The target is an NYN domain-containing protein.

Target sequence: MSVFDRVRSRLESSPETSPESPPTVGLFVDGPNVLREEFDVDLDDVRDAALEYGRVGITRLYLDEHATPGLIQAAEARGYEVVITSGDVDVKLAVDATAFTATDPVDVLVVVSRDTDFKPVLEHAGAAGIRTVAIAPGSHGRSDALRNAADEGVTLSE

Starting binder sequence: MSEPERERQEFYDWIKRKAKKLLKQYLDTLRNDPGNYAELNEIKKAFREFFEPLMRLVLNEEQRQEILKMKDEAFSQ

The two are predicted to dock like this:
Amino acid sequence: MSVFDRVRSRLESSPETSPESPPTVGLFVDGPNVLREEFDVDLDDVRDAALEYGRVGITRLYLDEHATPGLIQAAEARGYEVVITSGDVDVKLAVDATAFTATDPVDVLVVVSRDTDFKPVLEHAGAAGIRTVAIAPGSHGRSDALRNAADEGVTLSE
Amino acid sequence: MSEPERERQEFYDWIKRKAKKLLKQYLDTLRNDPGNYAELNEIKKAFREFFEPLMRLVLNEEQRQEILKMKDEAFSQ
């Protein structure tokens, strides 16, 4: 092992030098809703958008039973915990997001979906004092109601 | 109605809507594919493991019992 390898290893091992923990982010992605071909969503862009709000402590991608092994592997390689549930993934996501606002401290709840049915989840978290963020692919219009229900709305461009 | 009461009512309406959809799926499976025990058991599991915890977190007792009654009626089919 060369001197350069030891120095590089030390540098790579010490990038986490913040003296105070940033806000803890819970990132919950409604896969069937947003990973549609017409949106061309990049899961790295989703995670990067969430990093604007703090350290991502929970990163979950919800998929239905039609998820391909390739998609699952690609998501896991990007650091997502993949949750597969048959049928309506909305309820599993709602359970997880609500449970984390009630039992484990999440400072920021990020829901990634165009589905306005998640409005009650965001409003419940906000009433509990959690900062809420709604992220949606596509241009204006279709997802405005969900983004308006959160403290902050973000559009994934292009 | 106060903001907390309005928000709880909206969440209750959402939960009730999702529960009705899942219970319809259960009844449809019984009608159209009655030997599909894997699907029937997954629906029961979803109620036990997802709906019931969510209801305890967000609903009052009256609301919870209303949905549990719907579930019990469907599962007793």

All structures and binding effects described here are computational predictions, not experimental measurements.

The starting binder is the first reference, the design each variant is compared with. Its E7 lies against the target's like-charged E123, and its V58 against the target's H124. What do E7D and V58I do together?

They give a predicted loss, and the variant cannot be placed on the target with confidence. Aspartate keeps the negative charge and isoleucine adds bulk, but their effects cannot be separated. The reference stays.

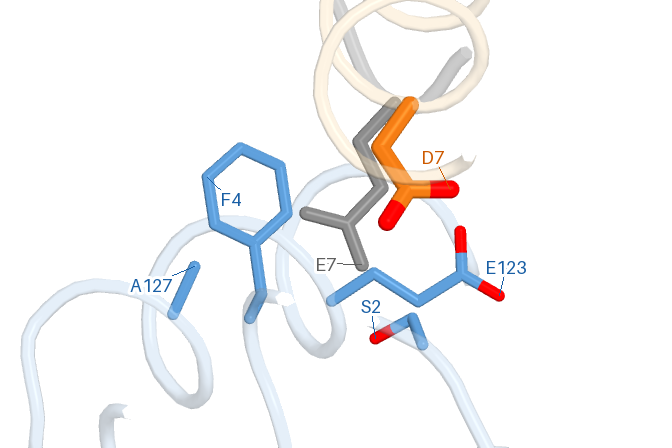
E7D beside target S2, F4, E123 and A127, with the old side chain gray, the new one orange and target residues blue. Here and below, any dashes link polar atoms that lie close in one sampled model; the description keeps to bonds found in a majority of the models.

W14, on the binder's first helix, touches target D90, V91, A94, D117 and P120 and hydrogen-bonds to the backbone of D117. How does W14F fare?

It brings a predicted gain and becomes the reference. F14 gives up the hydrogen bond and P120 but keeps the other contacts, while binder L54 now reaches target A94. The smaller ring may let the helices settle more snugly.

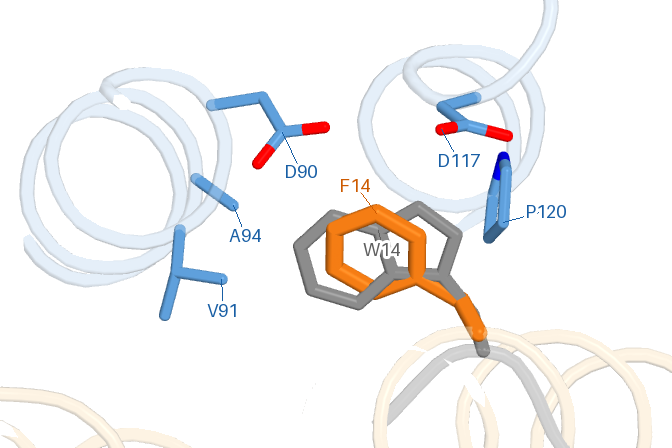
W14F among target D90, V91, A94, D117 and P120.

On the binder's second helix, L57 rests on target T98 and A99. What follows from L57K?

A large predicted loss follows, with no reliable binding pose, and leucine stays. A methyl-rich patch probably offers a charged lysine little in return for shedding its water.

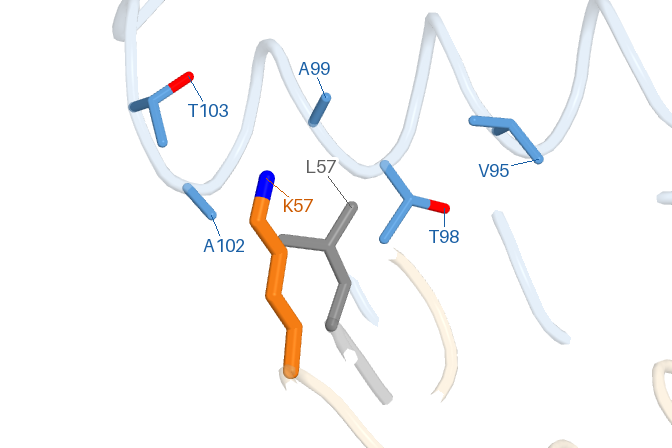
L57K near target V95, T98, A99, A102 and T103.

Binder E10 sits near the negative charge of target E123, while binder A46 has no steady contact. What is the effect of E10K with A46I?

The pair yields a predicted gain, and both substitutions are carried forward. K10 forms a salt bridge with E123 and leans on target P120, and I46 grazes target S86. Either charge pairing or extra packing could be responsible.

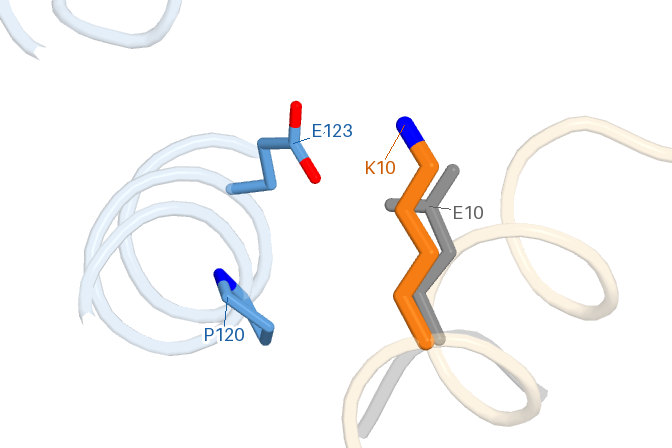
E10K with target P120 and E123.

In this reference, the ring of binder F50 lies against target T85 and K92. What happens with F50S?

The result is a predicted loss, so F50 remains. Serine only brushes target V91, K92 and V95, and binder K10 comes away from target P120. Serine is probably too short to span the gap here.

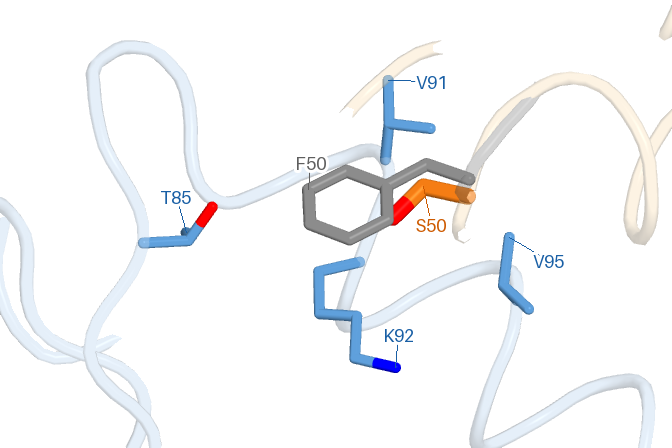
F50S facing target T85, V91, K92 and V95.

Binder I46 skims target S86, and binder L54 sits on target A94 and V95. How do I46D and L54Y compare with the reference?

They produce a large predicted loss and are dropped. No dependable pose emerges. Tyrosine may crowd the small nonpolar patch, or aspartate may be repelled by target D88 in the nearby loop.

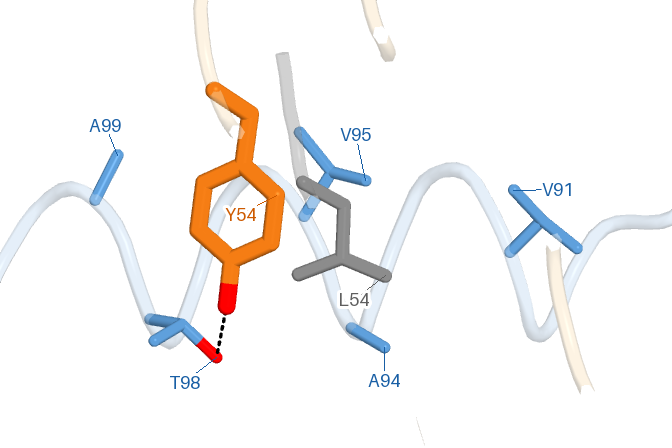
L54Y against target V91, A94, V95, T98 and A99.

Binder K10 touches target P120 and pairs with target E123. What does K10Q change?

Predicted binding is about the same, and the reference keeps lysine. Glutamine holds on to P120 without the salt bridge, which suggests that this charge pair contributes little.

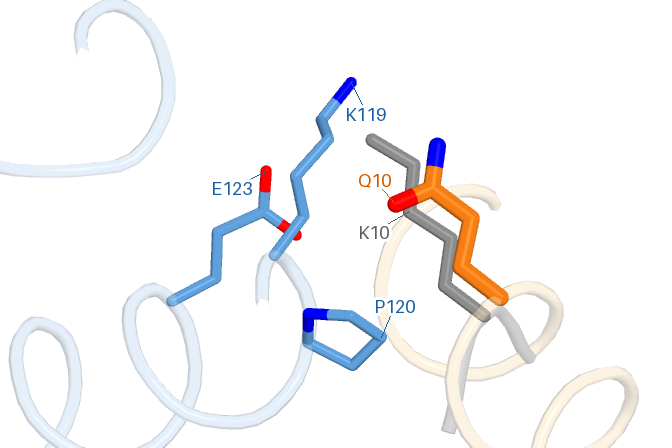
K10Q beside target K119, P120 and E123.

F51, on the binder's second helix, presses against target V91. What is the outcome of F51L?

The predicted loss is large, and phenylalanine stays. Leucine still touches V91, but neighboring binder F50 loses target T85. These modest changes do not fully explain the result, though the ring may help to position the helix.

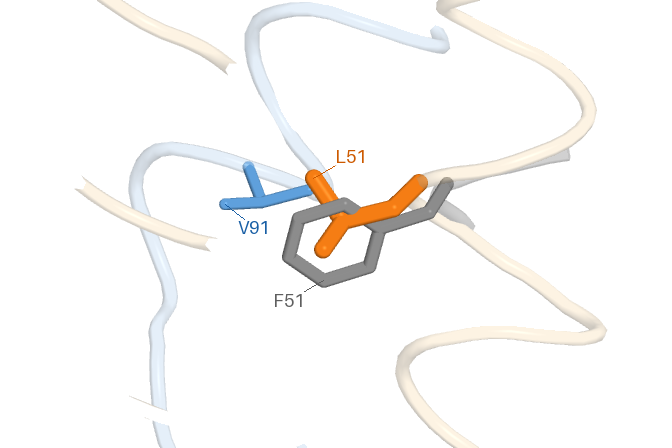
F51L with target V91.

Binder E42, earlier in the same helix, touches and hydrogen-bonds to the target's loop residue S86. Where does E42Y leave the design?

It leaves it with a large predicted loss and is not kept. Tyrosine still meets S86, bonding to its backbone. Elsewhere, binder K10 and F14 lose target P120 and D90 respectively, and binder K18 loses its salt bridge to target D88. Accommodating the ring may disturb the seating of the first helix.

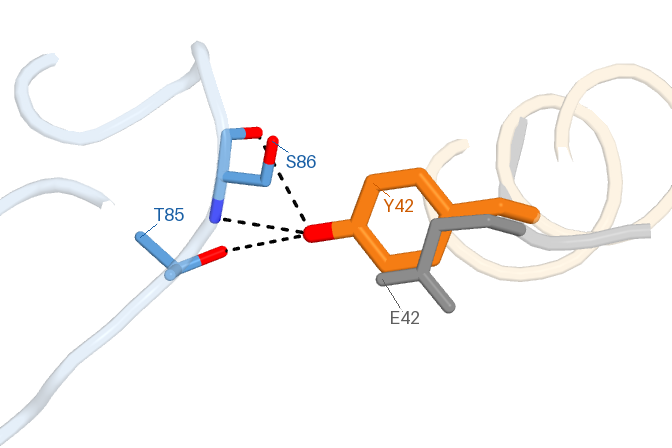
E42Y next to target T85 and S86.

Binder K18 forms salt bridges with target D88, D90 and D117 and also lies against V91. What comes of K18N?

This variant shows a large predicted loss and has no trustworthy pose, so K18 is retained. Short, neutral asparagine presumably can neither reach into the acidic cluster nor offset its charge.

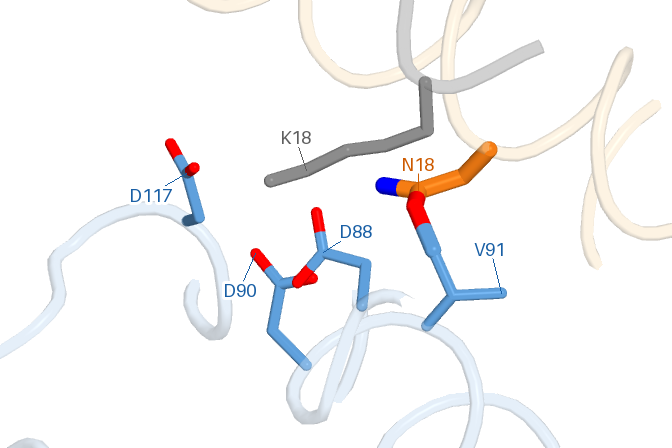
K18N among target D88, D90, V91 and D117.

Returning to binder F51 and its contact with target V91, how does F51I perform?

It too gives a large predicted loss, leaving the reference unchanged. Isoleucine scarcely reaches V91. Taken with the leucine variant, this suggests that being hydrophobic is insufficient here and that phenylalanine's reach and flat shape matter.

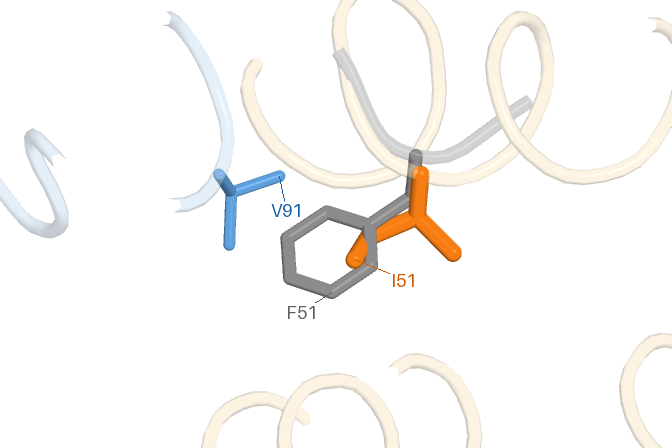
F51I with target V91.

R17, on the binder's first helix, makes a salt bridge with target D117. What does R17N do?

It causes a large predicted loss, and the binder's placement becomes uncertain. Arginine stays. Its long reach and positive charge appear to matter much more than those of binder K10, so salt bridges need to be judged individually.

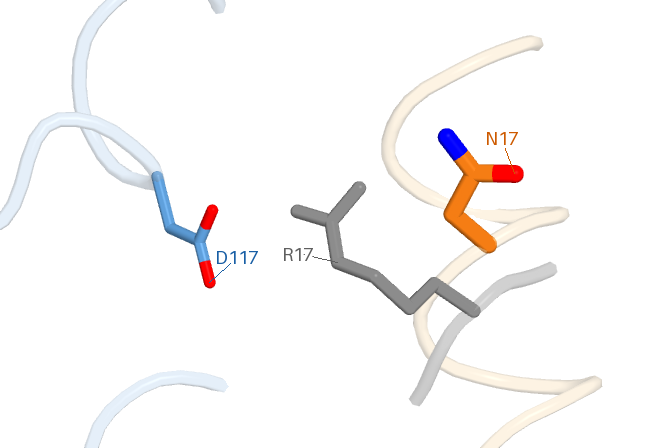
R17N opposite target D117.

Binder E7 lies against target E123, and binder L57 covers target T98 and A99. What results from combining E7K and L57H?

The combination is set aside after a large predicted loss. The pose shifts: K7 finds no steady partner and H57 moves to target T103. Binder F11 trades target V121 for T98, while binder F14 trades target D90 for P120 and V121. Given the L57K result, removing leucine is a plausible cause, but E7K may also contribute.

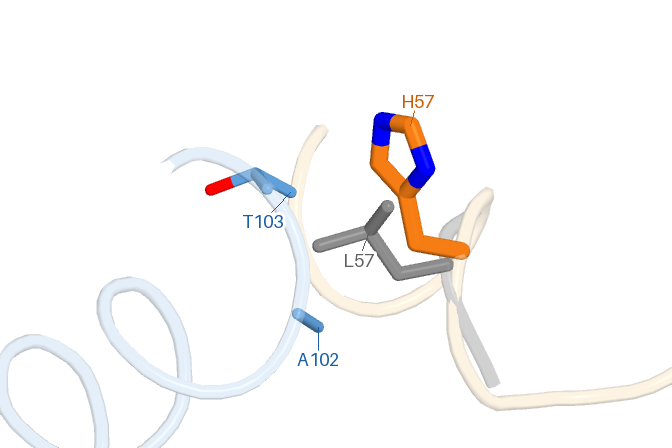
L57H near target A102 and T103, with the old binder laid onto the new pose.

Binder I46 lightly touches target S86, and binder F51 rests on target V91. How does the design respond to I46R with F51W?

It suffers a large predicted loss, and neither substitution is kept. R46 forms a salt bridge with target D88, and W51 hydrogen-bonds to D88 while still touching V91. However, the binder shifts, pulling its F11 off target V121 and H124 and its F14 off target D90. The new polar contacts seem to come at the expense of central packing.

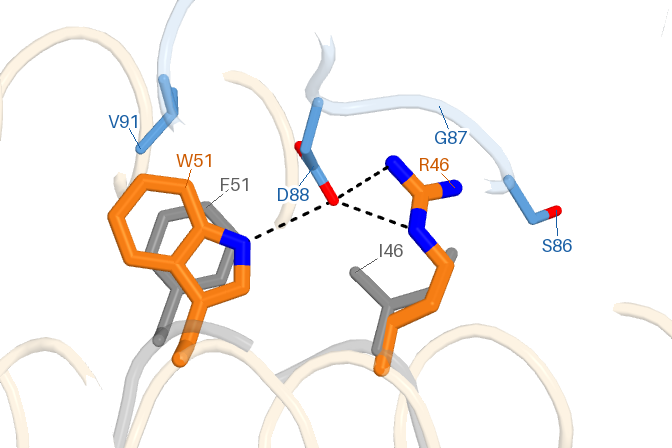
F51W and I46R by target S86, G87, D88 and V91, with the old binder laid onto the new pose.

Binder K18 engages the target's aspartate cluster, and binder L54 contacts target A94 and V95. What about K18A together with L54M?

The reference stands, as the variant shows a large predicted loss with no well-defined pose. Losing lysine's charge could be enough, as K18N suggests, so this says little about methionine on its own.

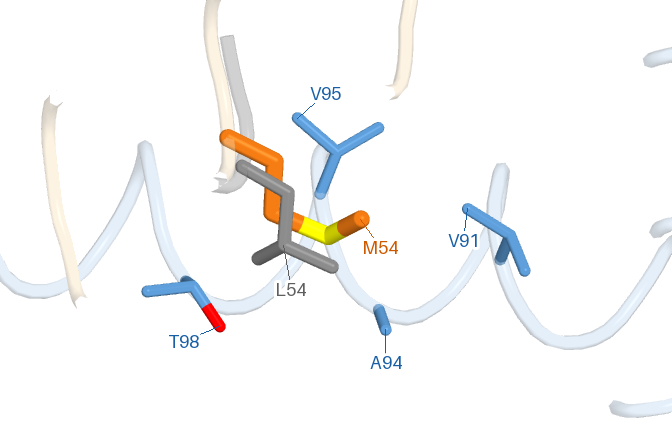
L54M near target V91, A94, V95 and T98, with the variant laid onto the earlier design's pose.

With binder E7 beside target E123 and binder F51 on target V91, what do E7N and F51D bring?

They bring a large predicted loss and are discarded. N7 still touches E123, but D51 has no stable contact, and in the shifted pose binder F50 leaves target T85 and K92. The other variants at position 51 point to the missing phenylalanine as the likelier cause, although the effect of E7N is not isolated.

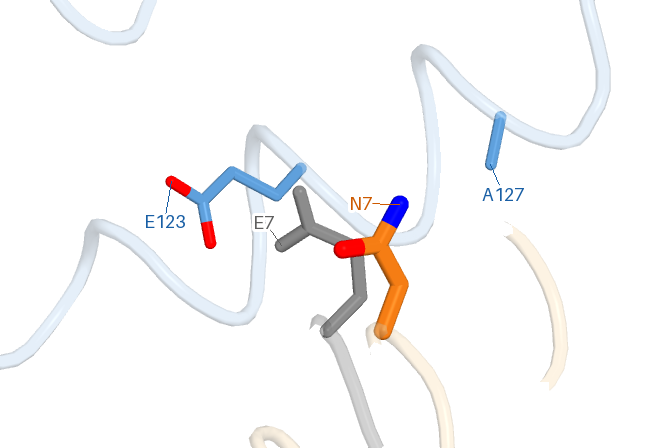
E7N beside target E123 and A127.

Binder E7 still places its negative charge against target E123. What does E7I do alone?

It delivers a large predicted gain and becomes the reference. Isoleucine lies against both E123 and target H124. It probably helps by removing repulsion while offering nonpolar surface to the glutamate's carbon chain and the histidine ring.

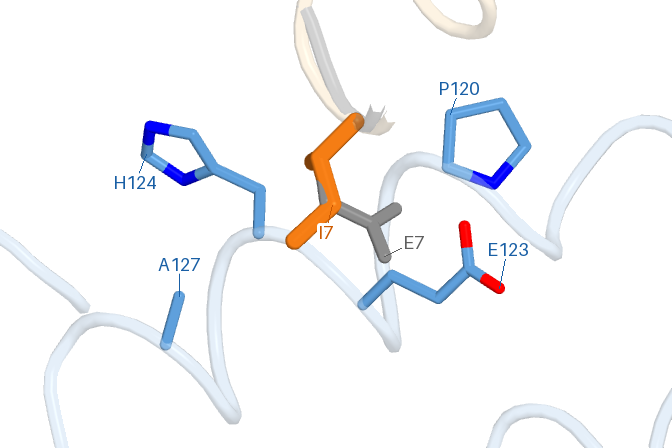
E7I among target P120, E123, H124 and A127.

Q25, on the binder's first helix, has no steady contact, while binder F50 lies on target T85 and K92. How do Q25R and F50E turn out?

Together they make a predicted gain, and both enter the reference. R25 hydrogen-bonds to the backbone of target S86, E50 hydrogen-bonds to T85 while staying against K92, and binder I46 picks up target G87. Glutamate has reach that serine lacked and may suit the nearby lysine, but neither substitution can be credited alone.

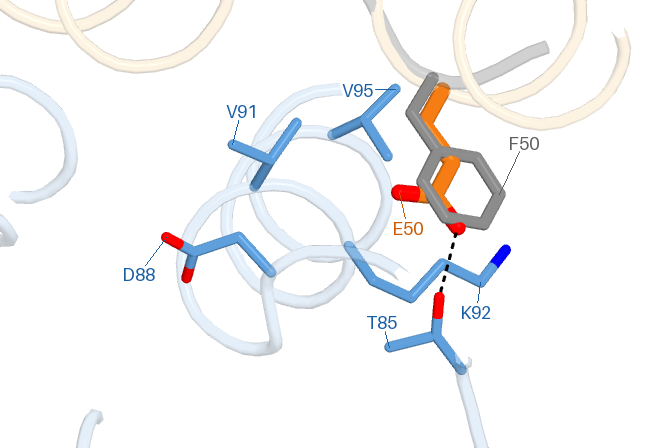
F50E facing target T85, D88, V91, K92 and V95.

Binder K10 retains its salt bridge with target E123. What happens when K10E restores the starting residue?

The prediction is essentially unchanged, and lysine stays in the reference. E10 again puts a like charge near E123, but binder R6 now forms a salt bridge with that residue and may compensate. Along with K10Q, this hints that the earlier paired gain owed more to A46I, although the surrounding sequence has since changed.

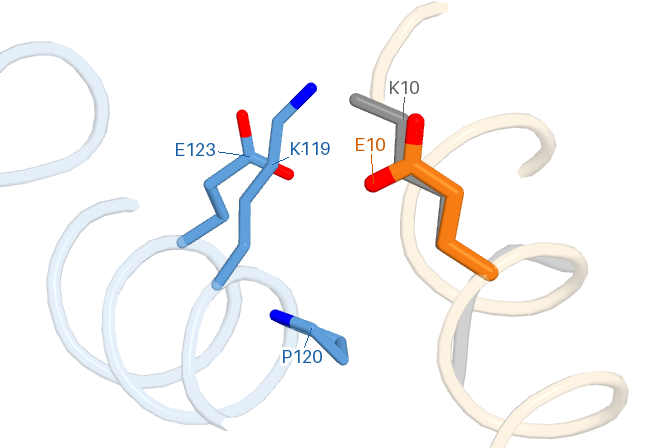
K10E beside target K119, P120 and E123.

The best design overall carries E7I, E10K, W14F, Q25R, A46I and F50E. It shows a large predicted gain over the start, with a confidently modelled interface.

Final binder sequence: MSEPERIRQKFYDFIKRKAKKLLKRYLDTLRNDPGNYAELNEIKKIFREEFEPLMRLVLNEEQRQEILKMKDEAFSQ

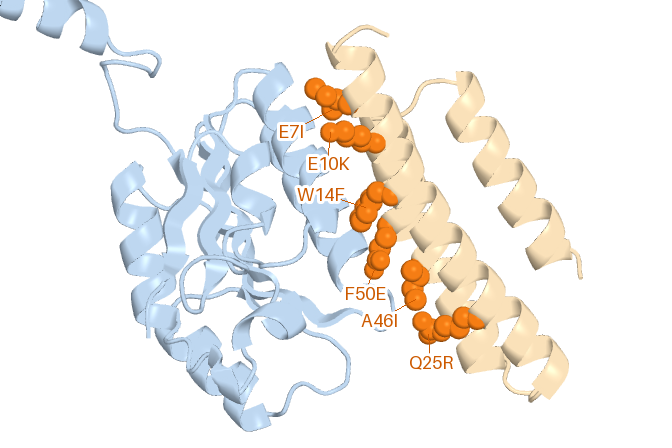
The whole final complex, with the target pale blue, the binder pale orange and the side chains that differ from the start as orange spheres.

The predictions favor a binder with a closely fitted nonpolar center. That means phenylalanine at 14 and 51 around target V91, and leucine at 54 and 57 along target A94, V95, T98 and A99. Binder F11, though never varied, extends this surface over target P120, V121 and H124. Long, positive side chains at binder 17 and 18 are favored opposite the cluster of target D88, D90 and D117, as is isoleucine at binder 7 against target E123 and H124.

At the edge, the favored design meets target T85 to G87 with hydrogen bonds from R25, E42 and E50 and packing from I46, while its position 10 tolerates either charge or none. The predictions argue against shortening and neutralizing binder R17 or K18, replacing F51, charging position 57, or putting serine at 50 or tyrosine at 42. They also disfavor new contacts that pull the nonpolar center out of place.